Student: Which surface of the target, a bacterial ABC transporter ATP-binding protein, does this minibinder cover?

Target: MPAWLCSNAICSVRERSNPRGPRTMAPSISPAAGTDGVAARISDVVMEFQTTSGPVRGLDDVSLELREGEFLVLVGRSGSGKTTALNVLAGLHTATIGEVSVLAQPPVAARPQLGYMFARDALLPWRTALKNVEFGLEVRGFAKSERRALARDYLDLVSLKRFADNYPSQLSQGQRQRVALARTWAPSPKILLMDEPFSALDAQTRESLHEEFVRMWAADKKSVVFVTHDLNEAITLADRILVFKDGKIAKEFSIPFARPRDLVDITADRTARDIYHEIRQLLYQH

Starting binder: MSLMEQLIELDKKYSQILDGEITDKDEFRAVRKRAFEILPKVLDPKMKQIFVEEVIYRAEEKL

Predicted complex (target, then binder):
């Protein structure tokens, strides 16, 4: 692919560029600061990619909000726009049109407070597990001894303290994803952006890592955007699901189940099955 | 020197810049030039962009 649009050519710092606060959720009601806070917002975003056949819209007039402490799941088929939306929030793509605000800032400015986790663990192969977990702490200026101690604590949290000195090539796939989870969490980000983080794992390993991730999230509620193609995973994790189709949001679902949830109970629940089938119809019907 | 050994050396230099142990701008520029030569050989585009944004630019700010 020739031209790369990752250069930061359009980065509005205008925190008031939304002309009317359509976020009118009860400004006159006795508001507690942050109770209806928006952690991230995409407004009227178009994302065009240059291809040999001309421009293609990866996002075609998409608007979404992530609320503080919310677990938002994006689902869709390959090429539907869900990963593009995540990358726009991450500042890895600059929106062609529209506005993007993350923690009331442009995405690139907010990046020190974001955690990004990929389907492939994306560990630095020249670093040990410990040094991989240190990565975000080091960039954020933690002193050497402090960041090392914290990184060990996070490796312990994911049950990998004994493998601290191992390189990624010496770890199983599941162990590498546990290191990636610890690395993502260690800098204490306010927002997690997760791109099919468990899709490459076998069923038992995925279930185990799900349980650890959910436990970590329950203890320290972060705002999450989670991209998946697995509808049962989506219904198990989400507060809301956005269904992406052809670069647009086709529908939104509010998930009614109390936490904690598990995959077995969700796959057997009639209401969850109804949601599953409705989403599936949206994805595979016209 | 193997590609992995070169990456380990590069990584050590960036850590030293981030920790304030290297403050020479010419040394930083040499390290940055080497990084742009090597990193595309081992990192996918997403991780390269993140490494550039989180490490290279933050190291630059320290200088």
């Amino acid at each position: 692919m020739p031209a790369w649009l990752c250069s930061n050519a359009i980065c509005s710092v205008r925190e008031r560029s939304n002309p009317r606060g359509p976020r009118t959720m009860a400004p006159s009601i006795s508001p507690a600061a942050g109770t209806d806070g928006v952690a991230a917002r995409i407004s009227d975003v178009v994302m065009e990619f240059q291809t040999t056949s001309g421009p293609v819209r990866g996002l075609d007039d998409v608007s979404l909000e992530l609320r503080e402490g919310e677990f938002l799941v994006l689902v869709g088929r390959s090429g539907s726009g869900k990963t593009t939306a995540l990358n726009v929030l991450a500042g890895l793509h600059t929106a062609t049109i529209g506005e993007v605000s993350v923690l009331a800032q442009p995405p690139v400015a907010a990046r020190p407070q974001l955690g990004y986790m990929f389907a492939r663990d994306a560990l630095l192969p020249w670093r040990t597990a410990l040094k991989n977990v240190e990565f975000g702490l080091e960039v954020r200026g933690f002193a050497k001894s402090e960041r090392r101690a914290l990184a060990r604590d996070y490796l312990d949290l994911v049950s990998l303290k004994r493998f601290a000195d191992n390189y990624p090539s010496q770890l199983s796939q599941g162990q590498r994803q546990r290191v990636a989870l610890a690395r993502t969490w260690a800098p204490s980000p306010k927002i997690l952006l997760m791109d099919e983080p468990f899709s490459a794992l076998d069923a038992q390993t995925r279930e185990s890592l799900h349980e650890e991730f959910v436990r970590m999230w329950a203890a320290d509620k972060k705002s999450v955007v989670f991209v998946t193609h697995d509808l049962n995973e989506a219904i198990t994790l989400a507060d809301r699901i956005l269904v992406f189709k052809d670069g647009k949001i086709a529908k939104e679902f509010s998930i009614p189940f109390a936490r904690p949830r598990d995959l077995v109970d969700i796959t057997a629940d009639r209401t969850a099955r109804d949601i599953y089938h409705e989403i599936r119809q949206l994805l595979y019907q016209h | 020197m193997s590609l992995m050994e070169q990456l380990i050396e590069l990584d050590k230099k960036y850590s030293q810049i981030l920790d304030g142990e290297i403050t020479d701008k010419d040394e930083f520029r040499a390290v940055r030039k080497r990084a742009f030569e090597i990193l595309p050989k081992v990192l996918d585009p997403k991780m390269k962009q993140i490494f550039v944004e989180e490490v290279i630019y933050r190291a630059e700010e320290k200088l």

Tutor: It covers a hydrophobic patch formed by the target's F118, L124, W126 and F135, bordered by charged residues such as R111, R127 and D195. Every structure and binding outcome here is computed, with nothing measured.

Student: Binder D19 pairs with target R147, P45 has no stable contact, and F51 rests on target F135. How does predicted affinity change with D19Y, P45T and F51D?

Tutor: It falls sharply, and no reliable pose emerges. Losing a salt bridge and putting charge against a hydrophobic patch could both hurt, but their effects can't be separated.

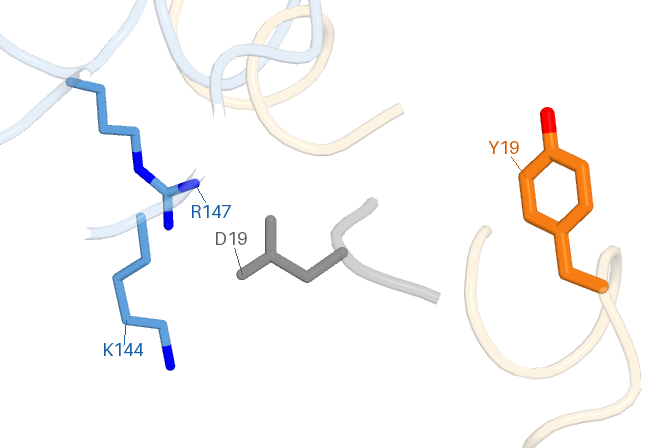
D19Y near target K144 and R147, overlaid on the earlier pose, with the old side chain gray, the new one orange and target residues blue. Throughout, dashed lines are the polar contacts of just the one model drawn; the description keeps to bonds found in a majority of the models.

Student: Binder L43 lies against target W126. Can L43Q out-bind the starting design?

Tutor: No, it is predicted to tie. Q43 loses that contact, but the binder shifts and its F51 reaches W126, perhaps compensating.

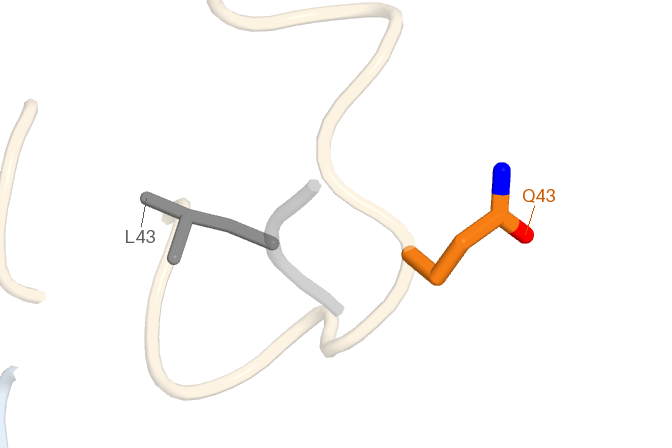
L43Q, with the old binder overlaid on the new pose and no target residue near enough to draw.

Student: Binder E54 touches target R111 and pairs with R140, while binder R58 rests on target V139. Can I order L43Q, E54D and R58N together without worrying about binding?

Tutor: No, predicted binding drops, with no dependable pose. Trimming several contacts at once may be too much.

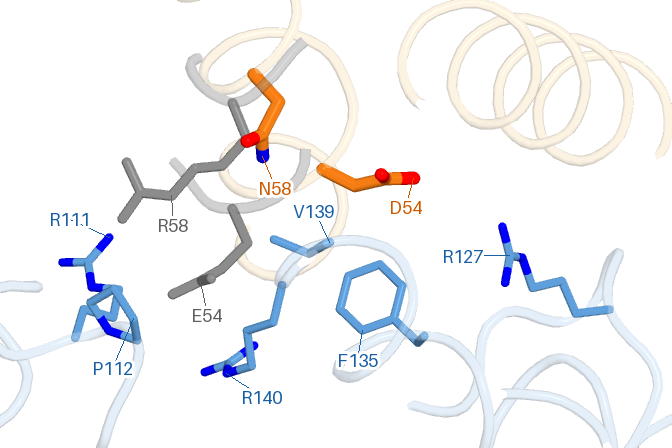
E54D and R58N on the earlier pose, near target R111, V139 and R140.

Student: Binder I8 grazes target W126, and D44 has no lasting contact. Which way do I8T, D44S and E54D together shift predicted affinity?

Tutor: Upward, making this the current lead. D54 gives up the arginines and only brushes target V139, while binder I50 gains target L92 and binder F51 gains target F118 and R183. Better seating may explain it, though no single swap can be credited.

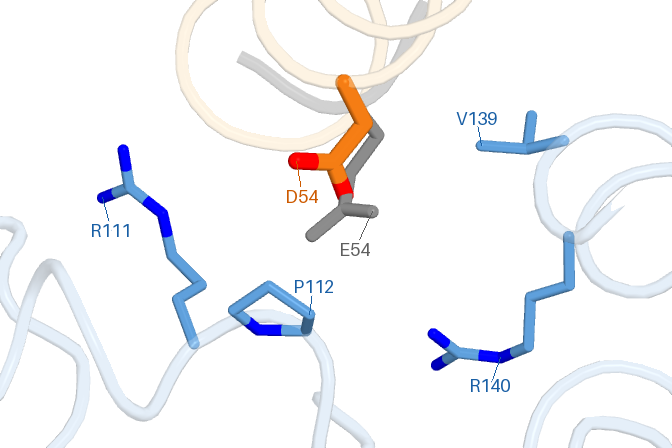
E54D beside target R111, V139 and R140.

Student: In the current lead, binder E53 has no stable contact. What does E53L do to predicted affinity?

Tutor: It falls. L53 reaches target R111, but the binder moves and its I50 and F51 lose their newly gained contacts, apparently a poor trade.

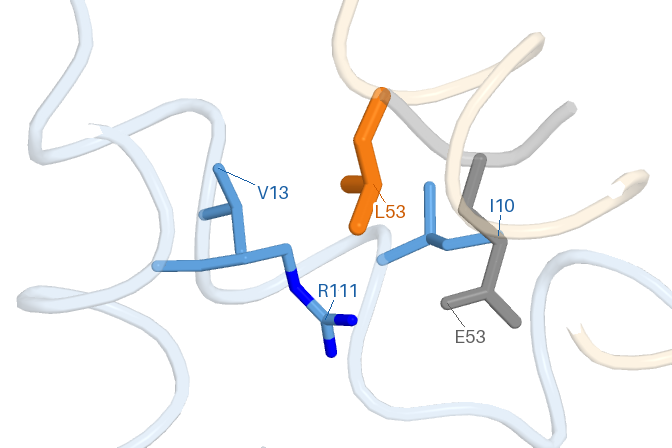
E53L near target I10, V13 and R111.

Student: Binder D11 hydrogen-bonds to target W126, pairs with R127 and lies against both. Can D11E out-bind the current lead?

Tutor: No, it is predicted to fall far short, without a trustworthy pose. The charge is unchanged, so the extra carbon probably misplaces the carboxylate.

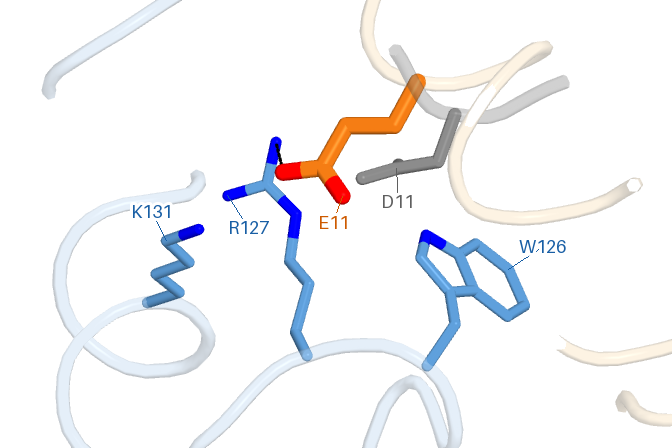
D11E beside target W126 and R127.

Student: Binder Q49 touches target L92; I50 touches target L92, Y116 and F118; and F51 touches target F118, F135 and R183. Is ordering Q49N, I50T and F51Y safe for binding?

Tutor: No, computed binding drops. In a shifted pose, Y51 meets target L124, W126 and F135, while N49 and T50 merely skim target R111. Lost packing around target L92 may be the cost.

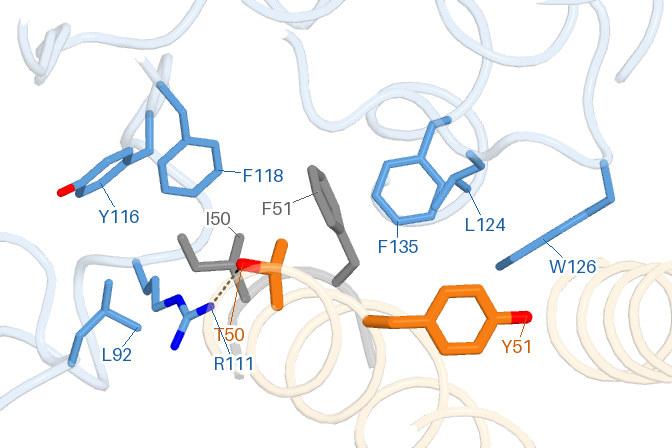
F51Y and I50T among target L92, Y116, F118, W126 and F135.

Student: Binder S15 hydrogen-bonds to target R127 and E138; binder E53 and E61 hold nothing steadily. Predict the direction for S15E, E53Y and E61R.

Tutor: Downward; predicted affinity drops. Y53 engages target V108 and R111, and R61 stays free. E15 pairs with target K131 but sits near the acidic E134 and E138, so repulsion is one suspect.

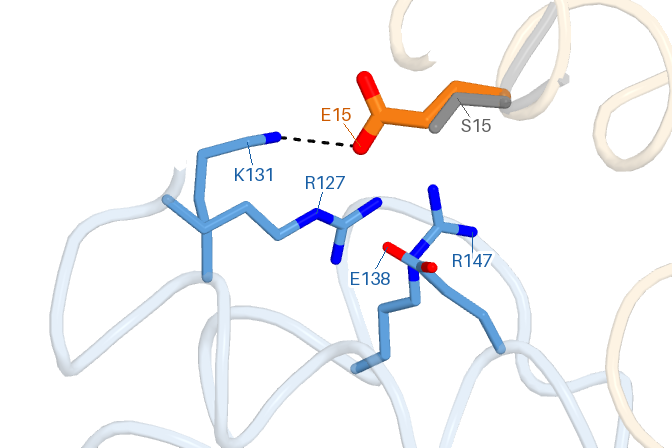
S15E near target R127, K131 and E138.

Student: Of binder E53, R58 and E61, only R58 has a steady contact, with target V139. Describe predicted affinity after E53P, R58M and E61V.

Tutor: It falls. M58 keeps V139 and P53 meets target W4, but the pose moves and binder D11 and S15 lose their hydrogen bonds. Proline may distort the third helix.

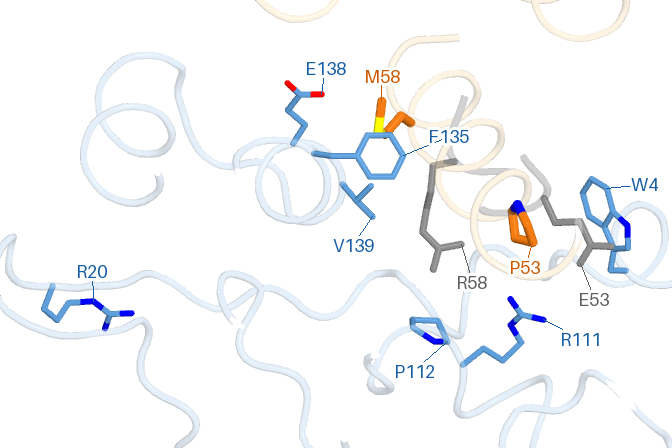
R58M and E53P with target W4, R111 and V139.

Student: Binder K46 lies against target L92 and F118 and pairs with D195. Can K46R out-bind the current lead?

Tutor: No, the prediction is a tie. R46 loses L92 but keeps F118 and the salt bridge, so either long, positive side chain seems to serve.

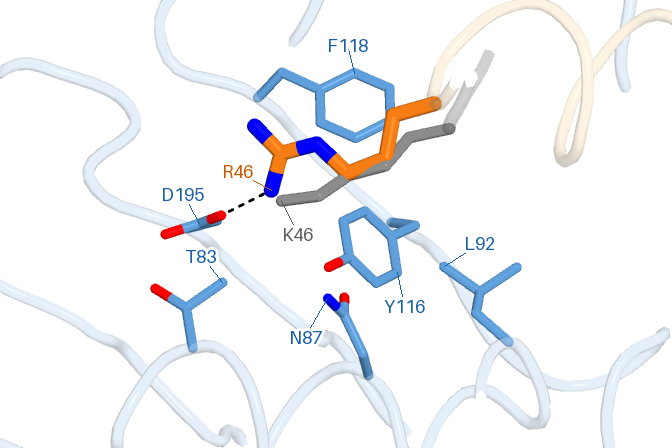
K46R near target L92, F118 and D195.

Student: Binder M47 sits against target A122. Can I order M47R without risking binding?

Tutor: No, predicted binding drops. R47 hardly reaches A122, and the binder shifts, pulling its F51 off target F118 and R183. Charge probably suits this nonpolar spot poorly.

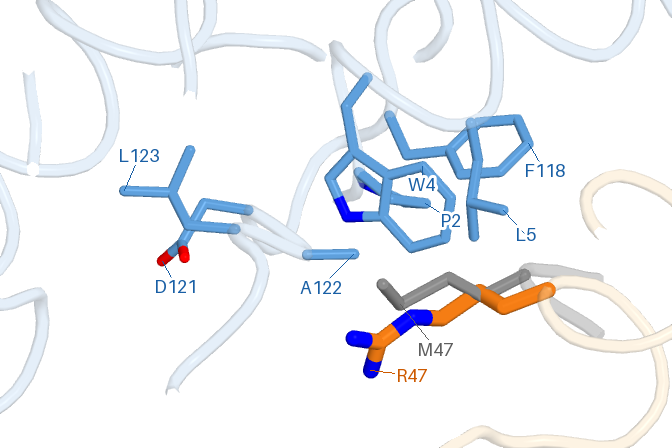
M47R near target F118, D121 and A122.

Student: Binder R58 still rests on target V139. Which way does R58P move affinity?

Tutor: Downward, in the prediction. P58 holds no contact, the pose changes, and binder F51 loses the same two partners. Proline lacks the backbone NH that a helix uses, a plausible cause.

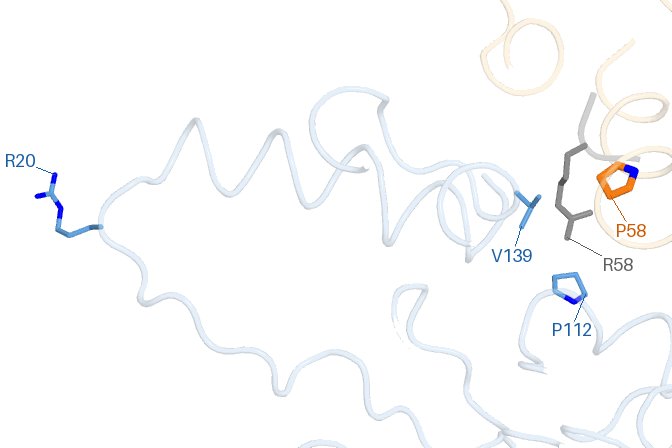
R58P near target P112 and V139.

Student: Binder F51 touches target F118, F135 and R183. What happens to predicted affinity with F51Y alone?

Tutor: It rises, and this becomes the current lead. Y51 lies against target L124, W126 and F135, where the ring seems to fit better. That suggests Q49N, I50T or both caused the earlier loss.

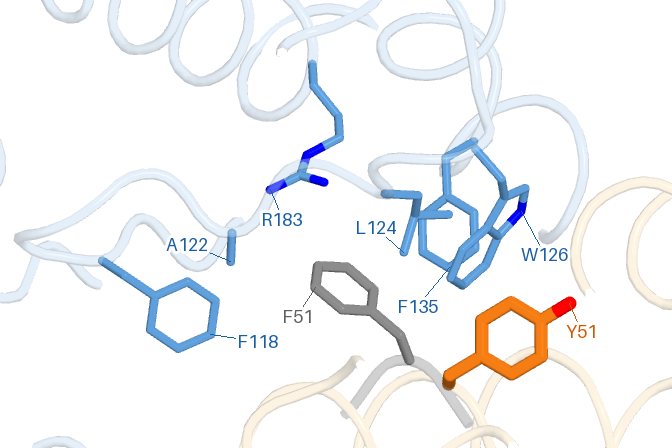
F51Y among target F118, L124, W126, F135 and R183.

Student: Binder L7 touches target W126, F28 has no stable contact, and R58 now just grazes target P112 and V139. Can L7A, F28A and R58K out-bind the current lead?

Tutor: Yes, they are predicted to, and all three carry forward. A7 still touches W126, A28 stays free and K58 brushes V139. Such similar contacts don't explain the gain.

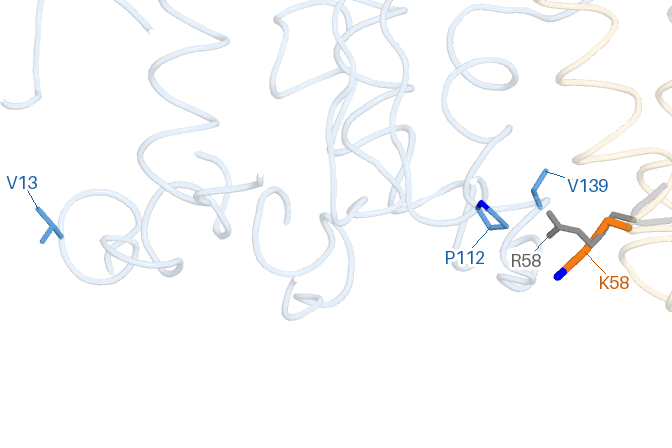
R58K near target V13, P112 and V139.

Student: Binder T8 only skims target W126. Can I order T8V without worrying about binding?

Tutor: No, predicted binding drops steeply, although V8 sits more firmly on W126. The contacts don't account for this, particularly as the starting design has a nonpolar isoleucine here.

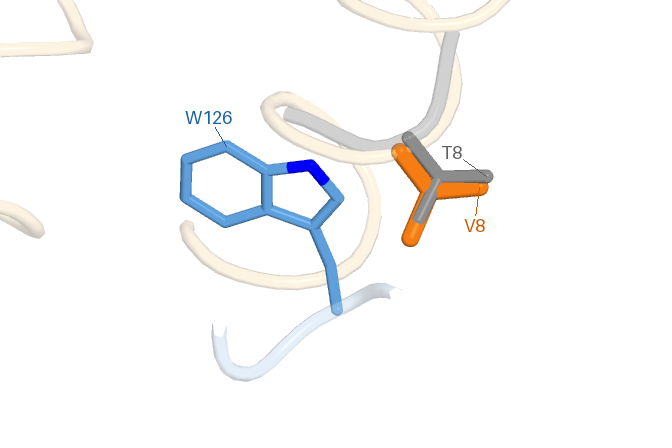
T8V beside target W126.

Student: Binder E53 now forms a salt bridge with target R111. Predict the direction for E53L in this background.

Tutor: Upward; predicted affinity rises, and this becomes the current lead. L53 nestles against target I10, V13 and R111, and binder F36 gains target P2 and W4. Earlier, this swap reached only R111 and cost packing elsewhere, so the intervening swaps may let leucine engage the target's N-terminal segment.

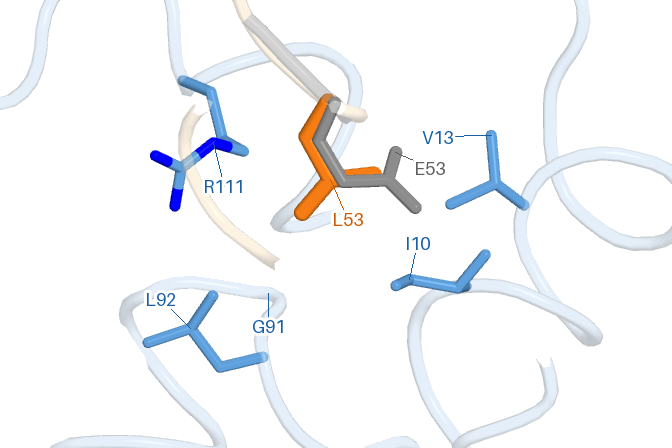
E53L near target I10, V13 and R111, with the old binder overlaid on the new pose.

Student: Binder D11 still hydrogen-bonds to target W126 and pairs with R127. How does predicted affinity respond to D11W?

Tutor: It plunges, leaving no credible pose. Tryptophan cannot make the salt bridge and is probably too bulky. As with glutamate, the site seems to need aspartate's short reach and charge together.

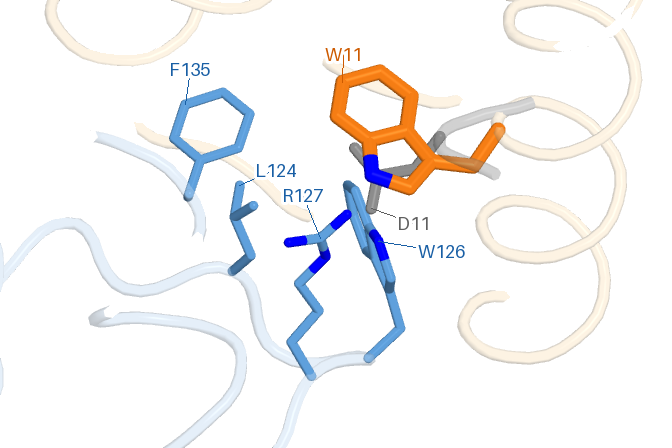
D11W near target L124, W126, R127 and F135.

Student: Which design is best overall?

Tutor: The one carrying L7A, I8T, F28A, D44S, F51Y, E53L, E54D and R58K. Its modelled interface is confident, and it is predicted to bind far better than the start.

Final binder: MSLMEQATELDKKYSQILDGEITDKDEARAVRKRAFEILPKVLSPKMKQIYVLDVIYKAEEKL

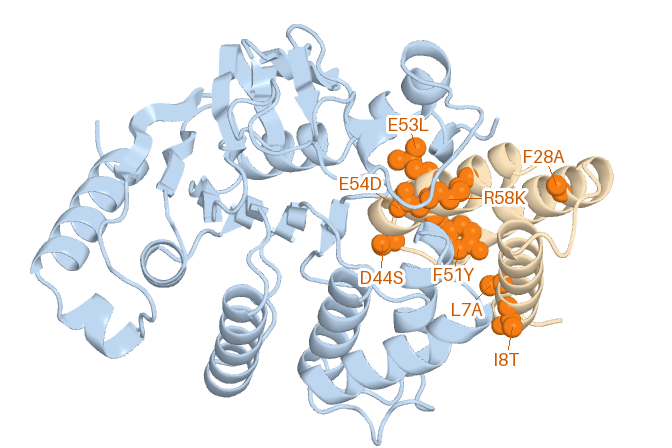
The final complex, with the target pale blue, the binder pale orange and side chains that differ from the start as orange spheres.

Student: So what does this target want from a binder?

Tutor: The predictions favor aspartate at binder position 11 for target W126 and R127, and tyrosine at 51 for target L124, W126 and F135. Around these they favor lysine or arginine at 46 facing target D195, nonpolar M47 and probably I50, and threonine over valine at 8. Small, neutral S15 appears to suit target R127 and E138. Leucine at 53 helps where it can reach target I10 and V13, alongside binder F36 on target W4.

They argue against enlarging binder D11, putting charge on the hydrophobic patch or placing proline in the third helix, and probably against an acid facing target E138. An added contact can also cost more than it brings if it unseats the rest of the interface.